# Side-chain swaps in a minibinder against a DUF218 protein

The target was a DUF218 domain-containing protein from Betaproteobacteria.

Target sequence: MVLAWWLRRRLPRLAGAGFAAGALTIWLAATPAVASLWIGSIEGLVPALPPGADVSAAQGIVVLSGGRSFNAPEYGAAQPDRTTSARMRYAARLARSSGLPVIPTGGGRARYGAPVGELMAQSFKQDYGIEVAAVEGAAVDTRENALRTRSLKPEWRTVVIVTSAFHMPRSVRAFEAAGFTVIAAPTDYRAEPIDSLYSWIPNQRALLTTQLAFQESLARVLALI

Starting binder sequence: MKRPEDMTLDEILKVMDEEGDAPAAIRWARRQFERAISSGASGRDIAAASIAHGVVSFMFADPEVESPDRMSIVQRFLRKVFGR

Backbone model:
């Protein structure tokens, strides 16, 4: 009787503490300042390529896929997602200014149809007027992006790597491990200035930014071991 | 046809690798949490299964996007948490 009564009192407090901790975690994860500090620490690891930088040492531009979007009724087929499209836009700019050939890299699972690299190649042609030099369409992770690109272009020694700034540290490491000299060209920066009270009010965009920072941090912990 | 939530770790990792089925991975992780509760596992094991379900769900929170790299990260995570 006494023990059961005592546990009943303690169980509600423990459940309440759990809910409070969960709510605080969600609140912090959705806070723009928290998201920006976290992802900004990752994005700061590899500097931006200055506008007009000379990339003539490279033999090509390799653009890493993010993902694909399935809801594209105006195209009638899956398309590169917002992240992949941002990377492609910057890669197209670099390709036009440098004259360098472009290779999109990214596979996918059989369930999702054509590889992301093939969707990127179609979009480079249709939207940017760029015929890609080859397509790497089988990689399922960053390490394979690098190794399969090496196999496709064994004559390439120096490459420009275009990917999101938050993903660039892993990408540079993977391509250097595959034997490339890398000119990093990060884009798609997600960190925002912490410059108003609104930086502390939760929103959905901040939560998605935190997801990306968590993903890269988790990948770093798992890969370093 | 075996339901995703009833698969072994090796089976769900294979389905994730071949099919890229993120919803199946989420359902599988939830079942591991439910099993920990129903089997009377330790509070630590219940908490670990709950956290793992939360991590898998958070990693796949954007259903409009397929990301092969994210899938590979989650597979490695599941191997770490539930692997022998």
């Amino acid at each position: 009787m006494v023990l059961a009564w005592w546990l009943r009192r303690r169980l509600p407090r423990l459940a309440g503490a759990g809910f409070a901790a969960g709510a605080l975690t969600i609140w912090l994860a959705a806070t723009p300042a928290v998201a920006s500090l976290w992802i900004g620490s990752i994005e700061g690891l590899v500097p931006a390529l200055p506008p007009g930088a000379d990339v003539s040492a490279a033999q090509g531009i390799v653009v890493l896929s993010g993902g694909r979007s399935f809801n594209a009724p105006e195209y009638g087929a899956a398309q590169p997602d917002r992240t992949t499209s941002a990377r492609m836009r910057y890669a197209a700019r670099l390709a036009r200014s440098s004259g360098l050939p472009v290779i999109p890299t990214g596979g996918g699972r059989a369930r999702y149809g054509a590889p992301v690299g093939e969707l990127m190649a179609q979009s480079f042609k249709q939207d940017y007027g760029i015929e890609v030099a080859a397509v790497e369409g089988a990689a399922v992770d960053t390490r394979e992006n690098a190794l399969r690109t090496r196999s496709l272009k064994p004559e390439w020694r120096t490459v420009v790597i275009v990917t999101s700034a938050f993903h660039m540290p892993r990408s540079v490491r993977a391509f250097e491990a595959a034997g490339f000299t890398v000119i990093a060209a990060p884009t798609d920066y997600r960190a925002e200035p912490i410059d108003s009270l609104y930086s502390w009010i939760p929103n959905q965009r901040a939560l998605l930014t935190t997801q990306l920072a968590f993903q890269e941090s988790l990948a770093r912990v798992l890969a370093l071991i | 046809m075996k339901r995703p939530e009833d698969m072994t770790l090796d089976e769900i990792l294979k389905v994730m690798d071949e099919e890229g089925d993120a919803p199946a991975a989420i359902r599988w992780a939830r079942r591991q949490f439910e099993r920990a509760i129903s089997s009377g596992a330790s509070g630590r094991d219940i908490a670990a299964a709950s956290i793992a379900h939360g991590v898998v769900s958070f990693m796949f929170a954007d259903p409009e996007v397929e990301s092969p790299d994210r899938m590979s990260i989650v597979q490695r995570f599941l191997r770490k948490v539930f692997g022998r």

All structures and binding outcomes here were predicted by computation rather than measured.

## 1. Candidate E18K, E19R

E18K and E19R left computed binding about level with the starting design, which remained the reference. Binder position 18 only grazed target R109 either way. R19 gained packing against target R111 and a backbone hydrogen bond to target Y112, but repulsion from R111 may have offset both.

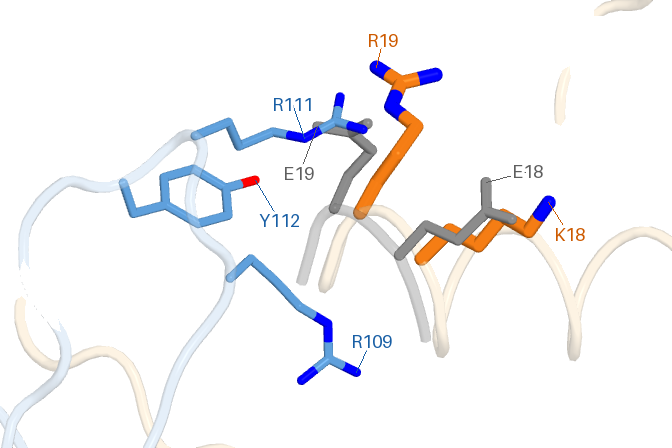
E18K and E19R near target R109, R111 and Y112, with old side chains gray, new ones orange and target residues blue. These views use one predicted model apiece and draw its polar contacts as dashes; the description keeps to bonds found in a majority of the models.

## 2. Candidate V55M, F58H, D69Y

With V55M, F58H and D69Y, computed binding went down sharply, and no reliable pose emerged. Binder V55 and F58 had both rested against target F214, while D69 had hydrogen-bonded to target T142 and formed a salt bridge with target R170. The swaps probably disturbed both hydrophobic packing and charge pairing.

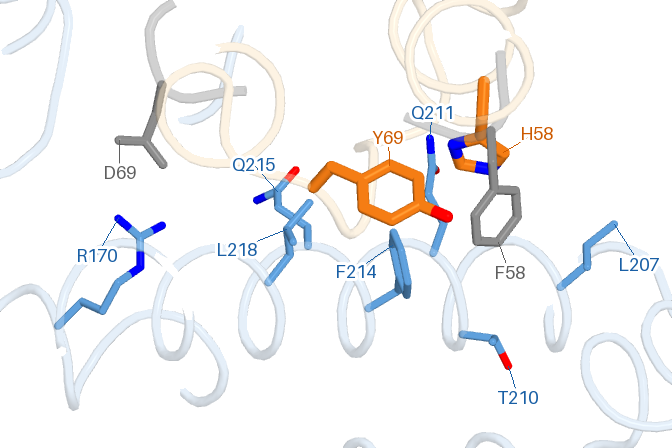
D69Y and F58H overlaid on the reference pose, near target R170, Q211 and F214.

## 3. Candidate A61L, P68Q

A61L and P68Q sent computed binding up, and this candidate became the reference. In binder helix 3, A61 had only brushed target Q211, whereas the longer leucine reached target L207 and L208. Q68 kept proline's contact with target V140 and added D141. The new hydrophobic packing plausibly helped outweigh binder E66's lost contacts with target R68 and F70.

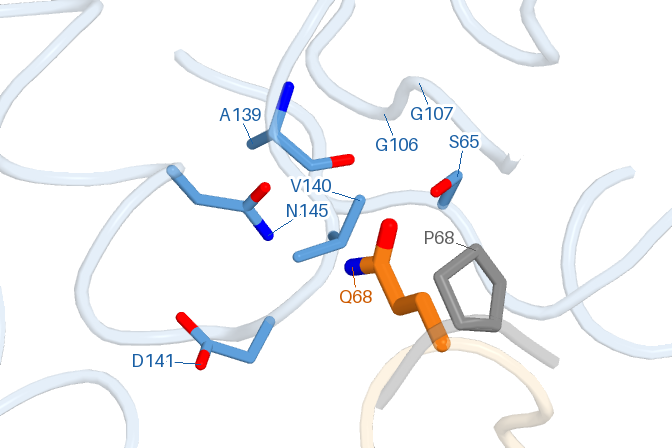
P68Q beside target V140 and D141.

## 4. Candidate L61R, E66L, I73S

After L61R, E66L and I73S, computed binding fell steeply, and the binder could not be placed reliably. L61R put a charge where leucine had met target L207 and L208. E66L removed an acid now paired with target R87, and I73S shortened a side chain that had covered target Q215, L218 and A219. Any of these could have been responsible.

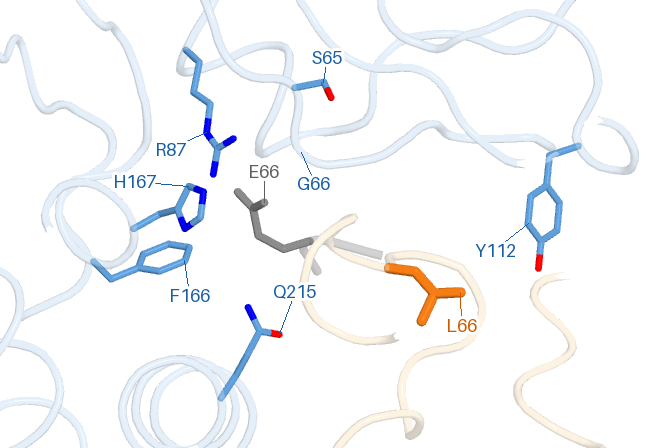
E66L superimposed on the reference pose, near target R87 and H167.

## 5. Candidate V65D, E66D, Q68P

V65D, E66D and Q68P raised computed binding and were carried forward. The shorter acid at binder position 66 traded target R87 and H167 for a salt bridge with R68 and packing on F70. The restored P68 made a backbone hydrogen bond to target R109. These gains apparently outweighed D65 losing valine's contact with target L212 and sitting near the like-charged target D81.

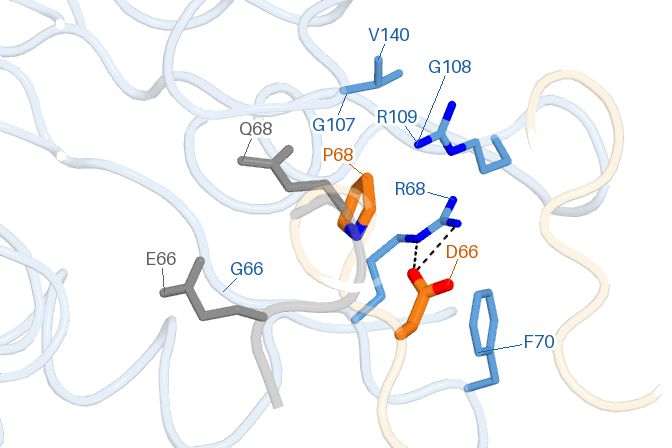
Q68P and E66D among target R68, F70, R109 and V140.

## 6. Candidate L61A, S72R

L61A and S72R took computed binding far below the reference. Alanine gave up the packing on target L207 and L208. R72 formed a salt bridge with target D141 but lost serine's hydrogen bonds to target R109 and the V140 backbone. The new charge pair seemingly could not repay those losses.

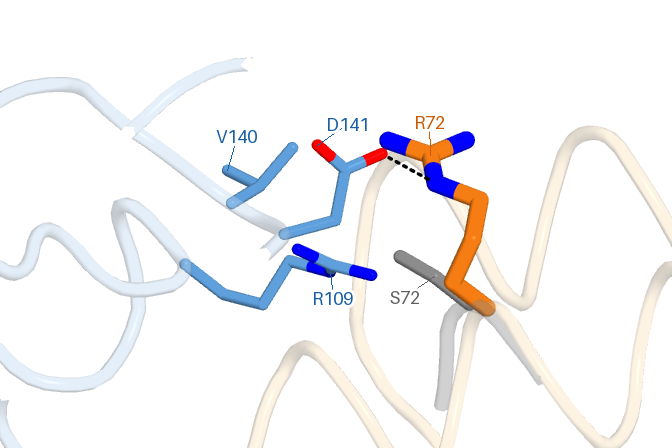
S72R beside target R109, V140 and D141.

## 7. Candidate S50D, M71R

With S50D and M71R, computed binding went down. Binder D50 gained packing on target L3. R71 lay against target R109 as methionine had, but brought a like charge, and neighboring binder S72 lost its hydrogen bonds to the target. Repulsion at this loop was a likely cause.

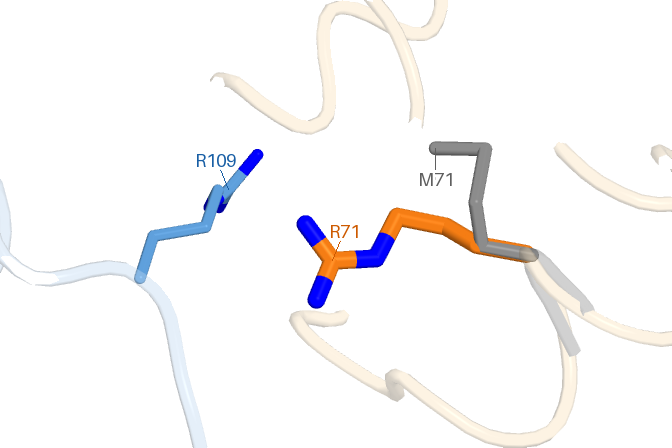
M71R next to target R109.

## 8. Candidate F33R, F58L, S72T

F33R, F58L and S72T produced a large drop in computed binding. Binder position 33 lost its contact with target V2, and the smaller L58 retained target Q211 and F214 but not T210. T72 still bonded to the target V140 backbone, though no longer to R109. Several modest losses may have added up.

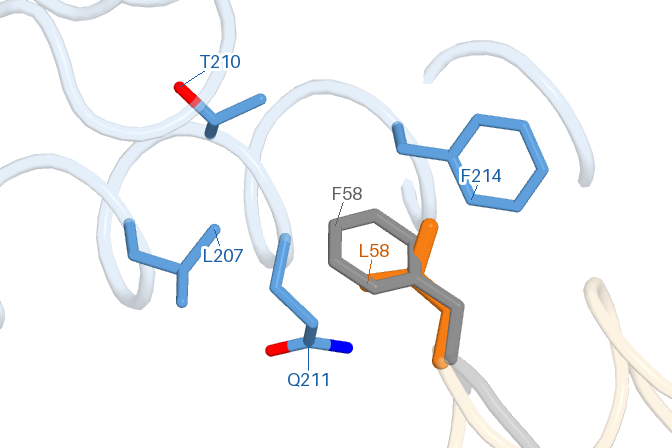
F58L facing target L207, T210, Q211 and F214.

## 9. Candidate E18D, E19D, Q75M

With E18D, E19D and Q75M, computed binding went up, giving a new reference. Binder D19 formed a salt bridge with target R111, which glutamate had only skimmed. D18 lost a backbone hydrogen bond with target A110, and position 75 remained marginal to the interface. The charge pair may have driven the gain, alongside a new hydrogen bond from binder D66 to the target R68 backbone.

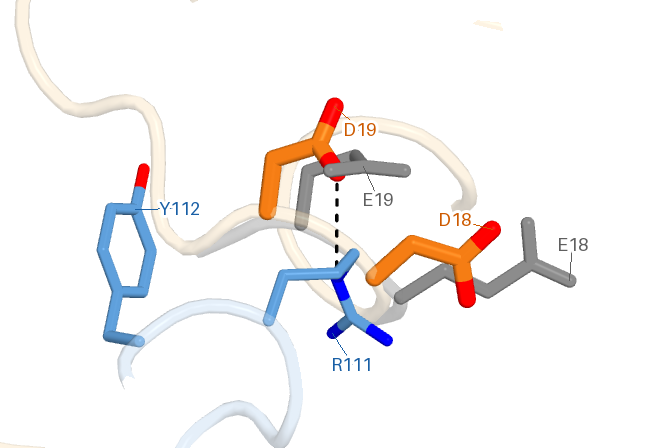
E18D and E19D near target R111 and Y112.

## 10. Candidate D19A, F58Q, D69Y

D19A, F58Q and D69Y cut computed binding severely, leaving no dependable pose. They removed the acids paired with target R111 and R170, along with the ring that had lain against target T210, Q211 and F214. Bulky, neutral tyrosine probably could not reproduce the polar network of binder D69.

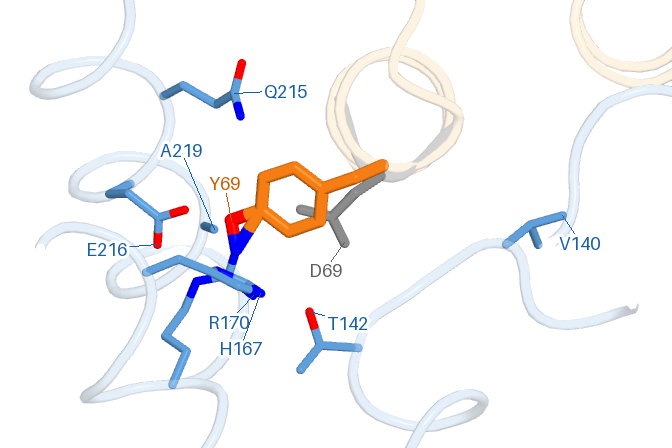
D69Y among target V140, T142, R170 and E216.

## 11. Candidate D18S, F58K

D18S and F58K drove computed binding far down. Binder position 18 was peripheral before and after. K58 kept phenylalanine's packing partners and added hydrogen bonds to target T210 and the L207 backbone, while binder D66 lost some contact with target R68. Partly burying a charge beside target F214 may have cost more than the new bonds returned.

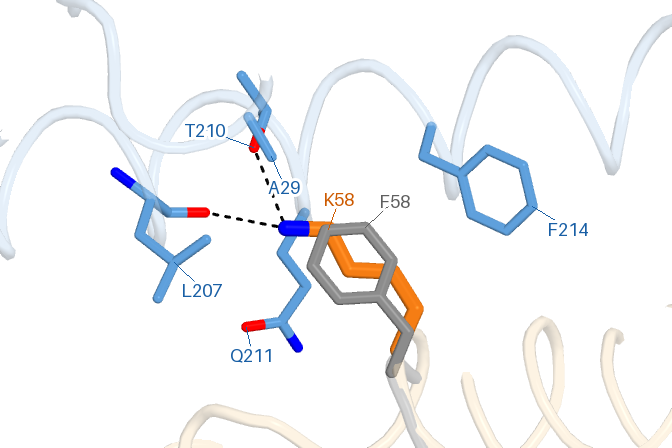
F58K against target L207, T210, Q211 and F214.

## 12. Candidate F33R, R70N

Following F33R and R70N, computed binding dropped heavily, and the pose was uncertain. Binder R70 had packed against and hydrogen-bonded to target Q215, which asparagine may have been too short to reach. F33 had no consistent target contact in the reference, so any harm from replacing it may have come through the binder's fold.

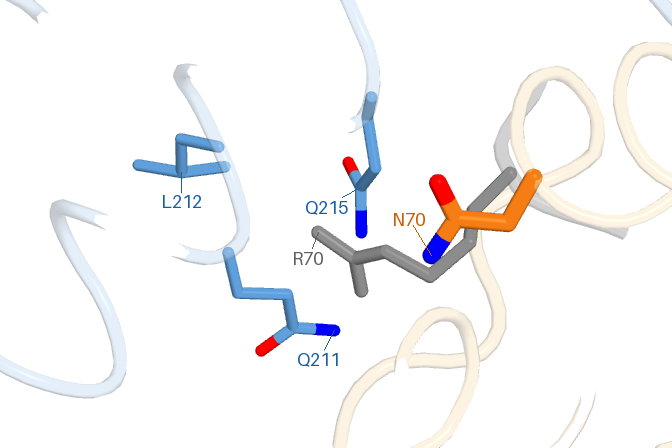
R70N near target Q211, L212 and Q215.

## 13. Candidate M59F, F77I, K80R

M59F, F77I and K80R lowered computed binding greatly. Binder F59 and I77 both gained packing on target L218, while R80 lost lysine's contact with target L222. These local changes did not readily explain so large a fall. Elsewhere, binder D66 lost packing and D69 a backbone hydrogen bond, suggesting a shifted fit.

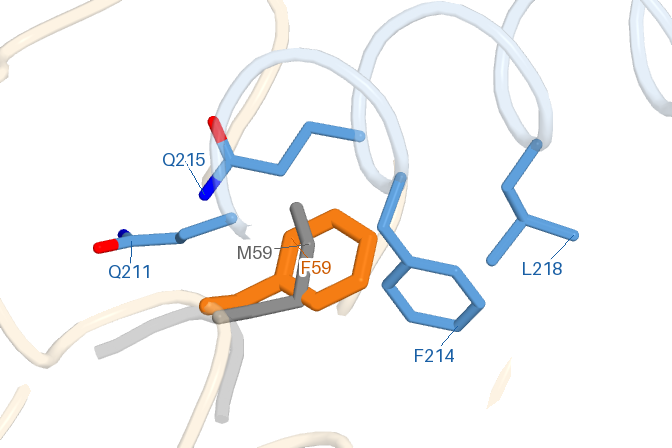
M59F beside target Q211, F214, Q215 and L218.

## 14. Candidate D19V, M59I, I73V

With D19V, M59I and I73V, computed binding went down. V19 could not keep the salt bridge with target R111. The shorter I59 and V73 both lost contact with target Q215, and binder R70 no longer hydrogen-bonded to it. Looser packing there probably contributed.

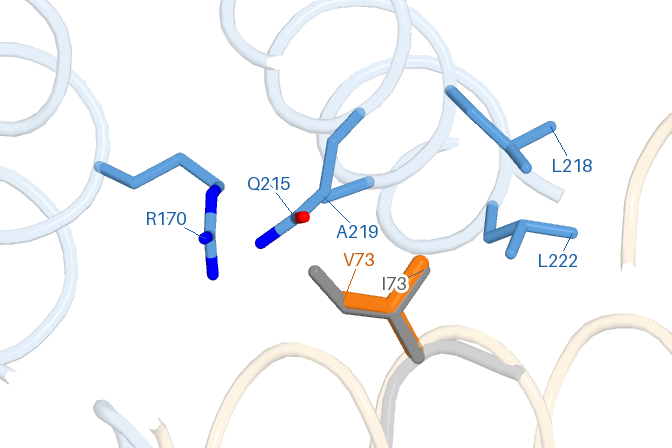
I73V facing target Q215, L218 and A219.

## 15. Candidate F33N, F58S, L61I

F33N, F58S and L61I brought computed binding down by a wide margin. Binder position 33 still lacked a stable target contact, and I61 exchanged target L207 for Q211 while keeping L208. The small S58 scarcely reached target Q211 and F214, so lost aromatic packing was a likely contributor.

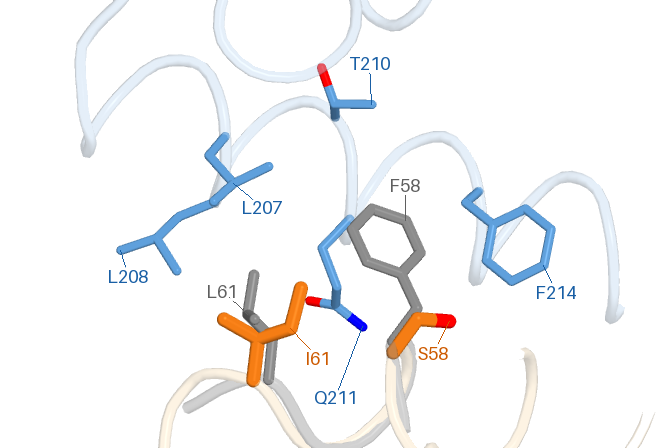
L61I and F58S near target L207, L208, Q211 and F214.

## Final design and target preferences

Candidate 9 was the best design, with computed binding far above the start and a confidently predicted interface. It carried E18D, E19D, A61L, V65D, E66D and Q75M.

Final binder sequence: MKRPEDMTLDEILKVMDDDGDAPAAIRWARRQFERAISSGASGRDIAAASIAHGVVSFMFLDPEDDSPDRMSIVMRFLRKVFGR

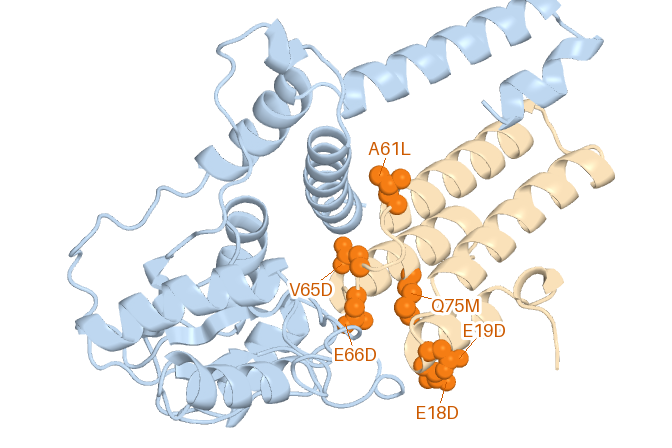
The final complex, with the target pale blue, the binder pale orange and side chains that differ from the start as orange spheres.

Because swaps were always combined, preferences at single positions remained inferences. The predictions favored a hydrophobic face on binder helix 3: V55, aromatic F58 and M59 against target F214, and L61 against target L207 and L208. On helix 4, they favored a long hydrogen-bond donor, R70, at target Q215 and hydrophobic I73 across target Q215, L218 and A219.

For the polar contacts, they favored binder aspartates at 19, 66 and 69, paired respectively with target R111, R68 and R170, plus the small S72 bonding to target R109 and V140. They disfavored combinations that replaced binder F58 or D69, shrank L61 or I73, or put arginine at 71 or 72 beside the target's R109 loop.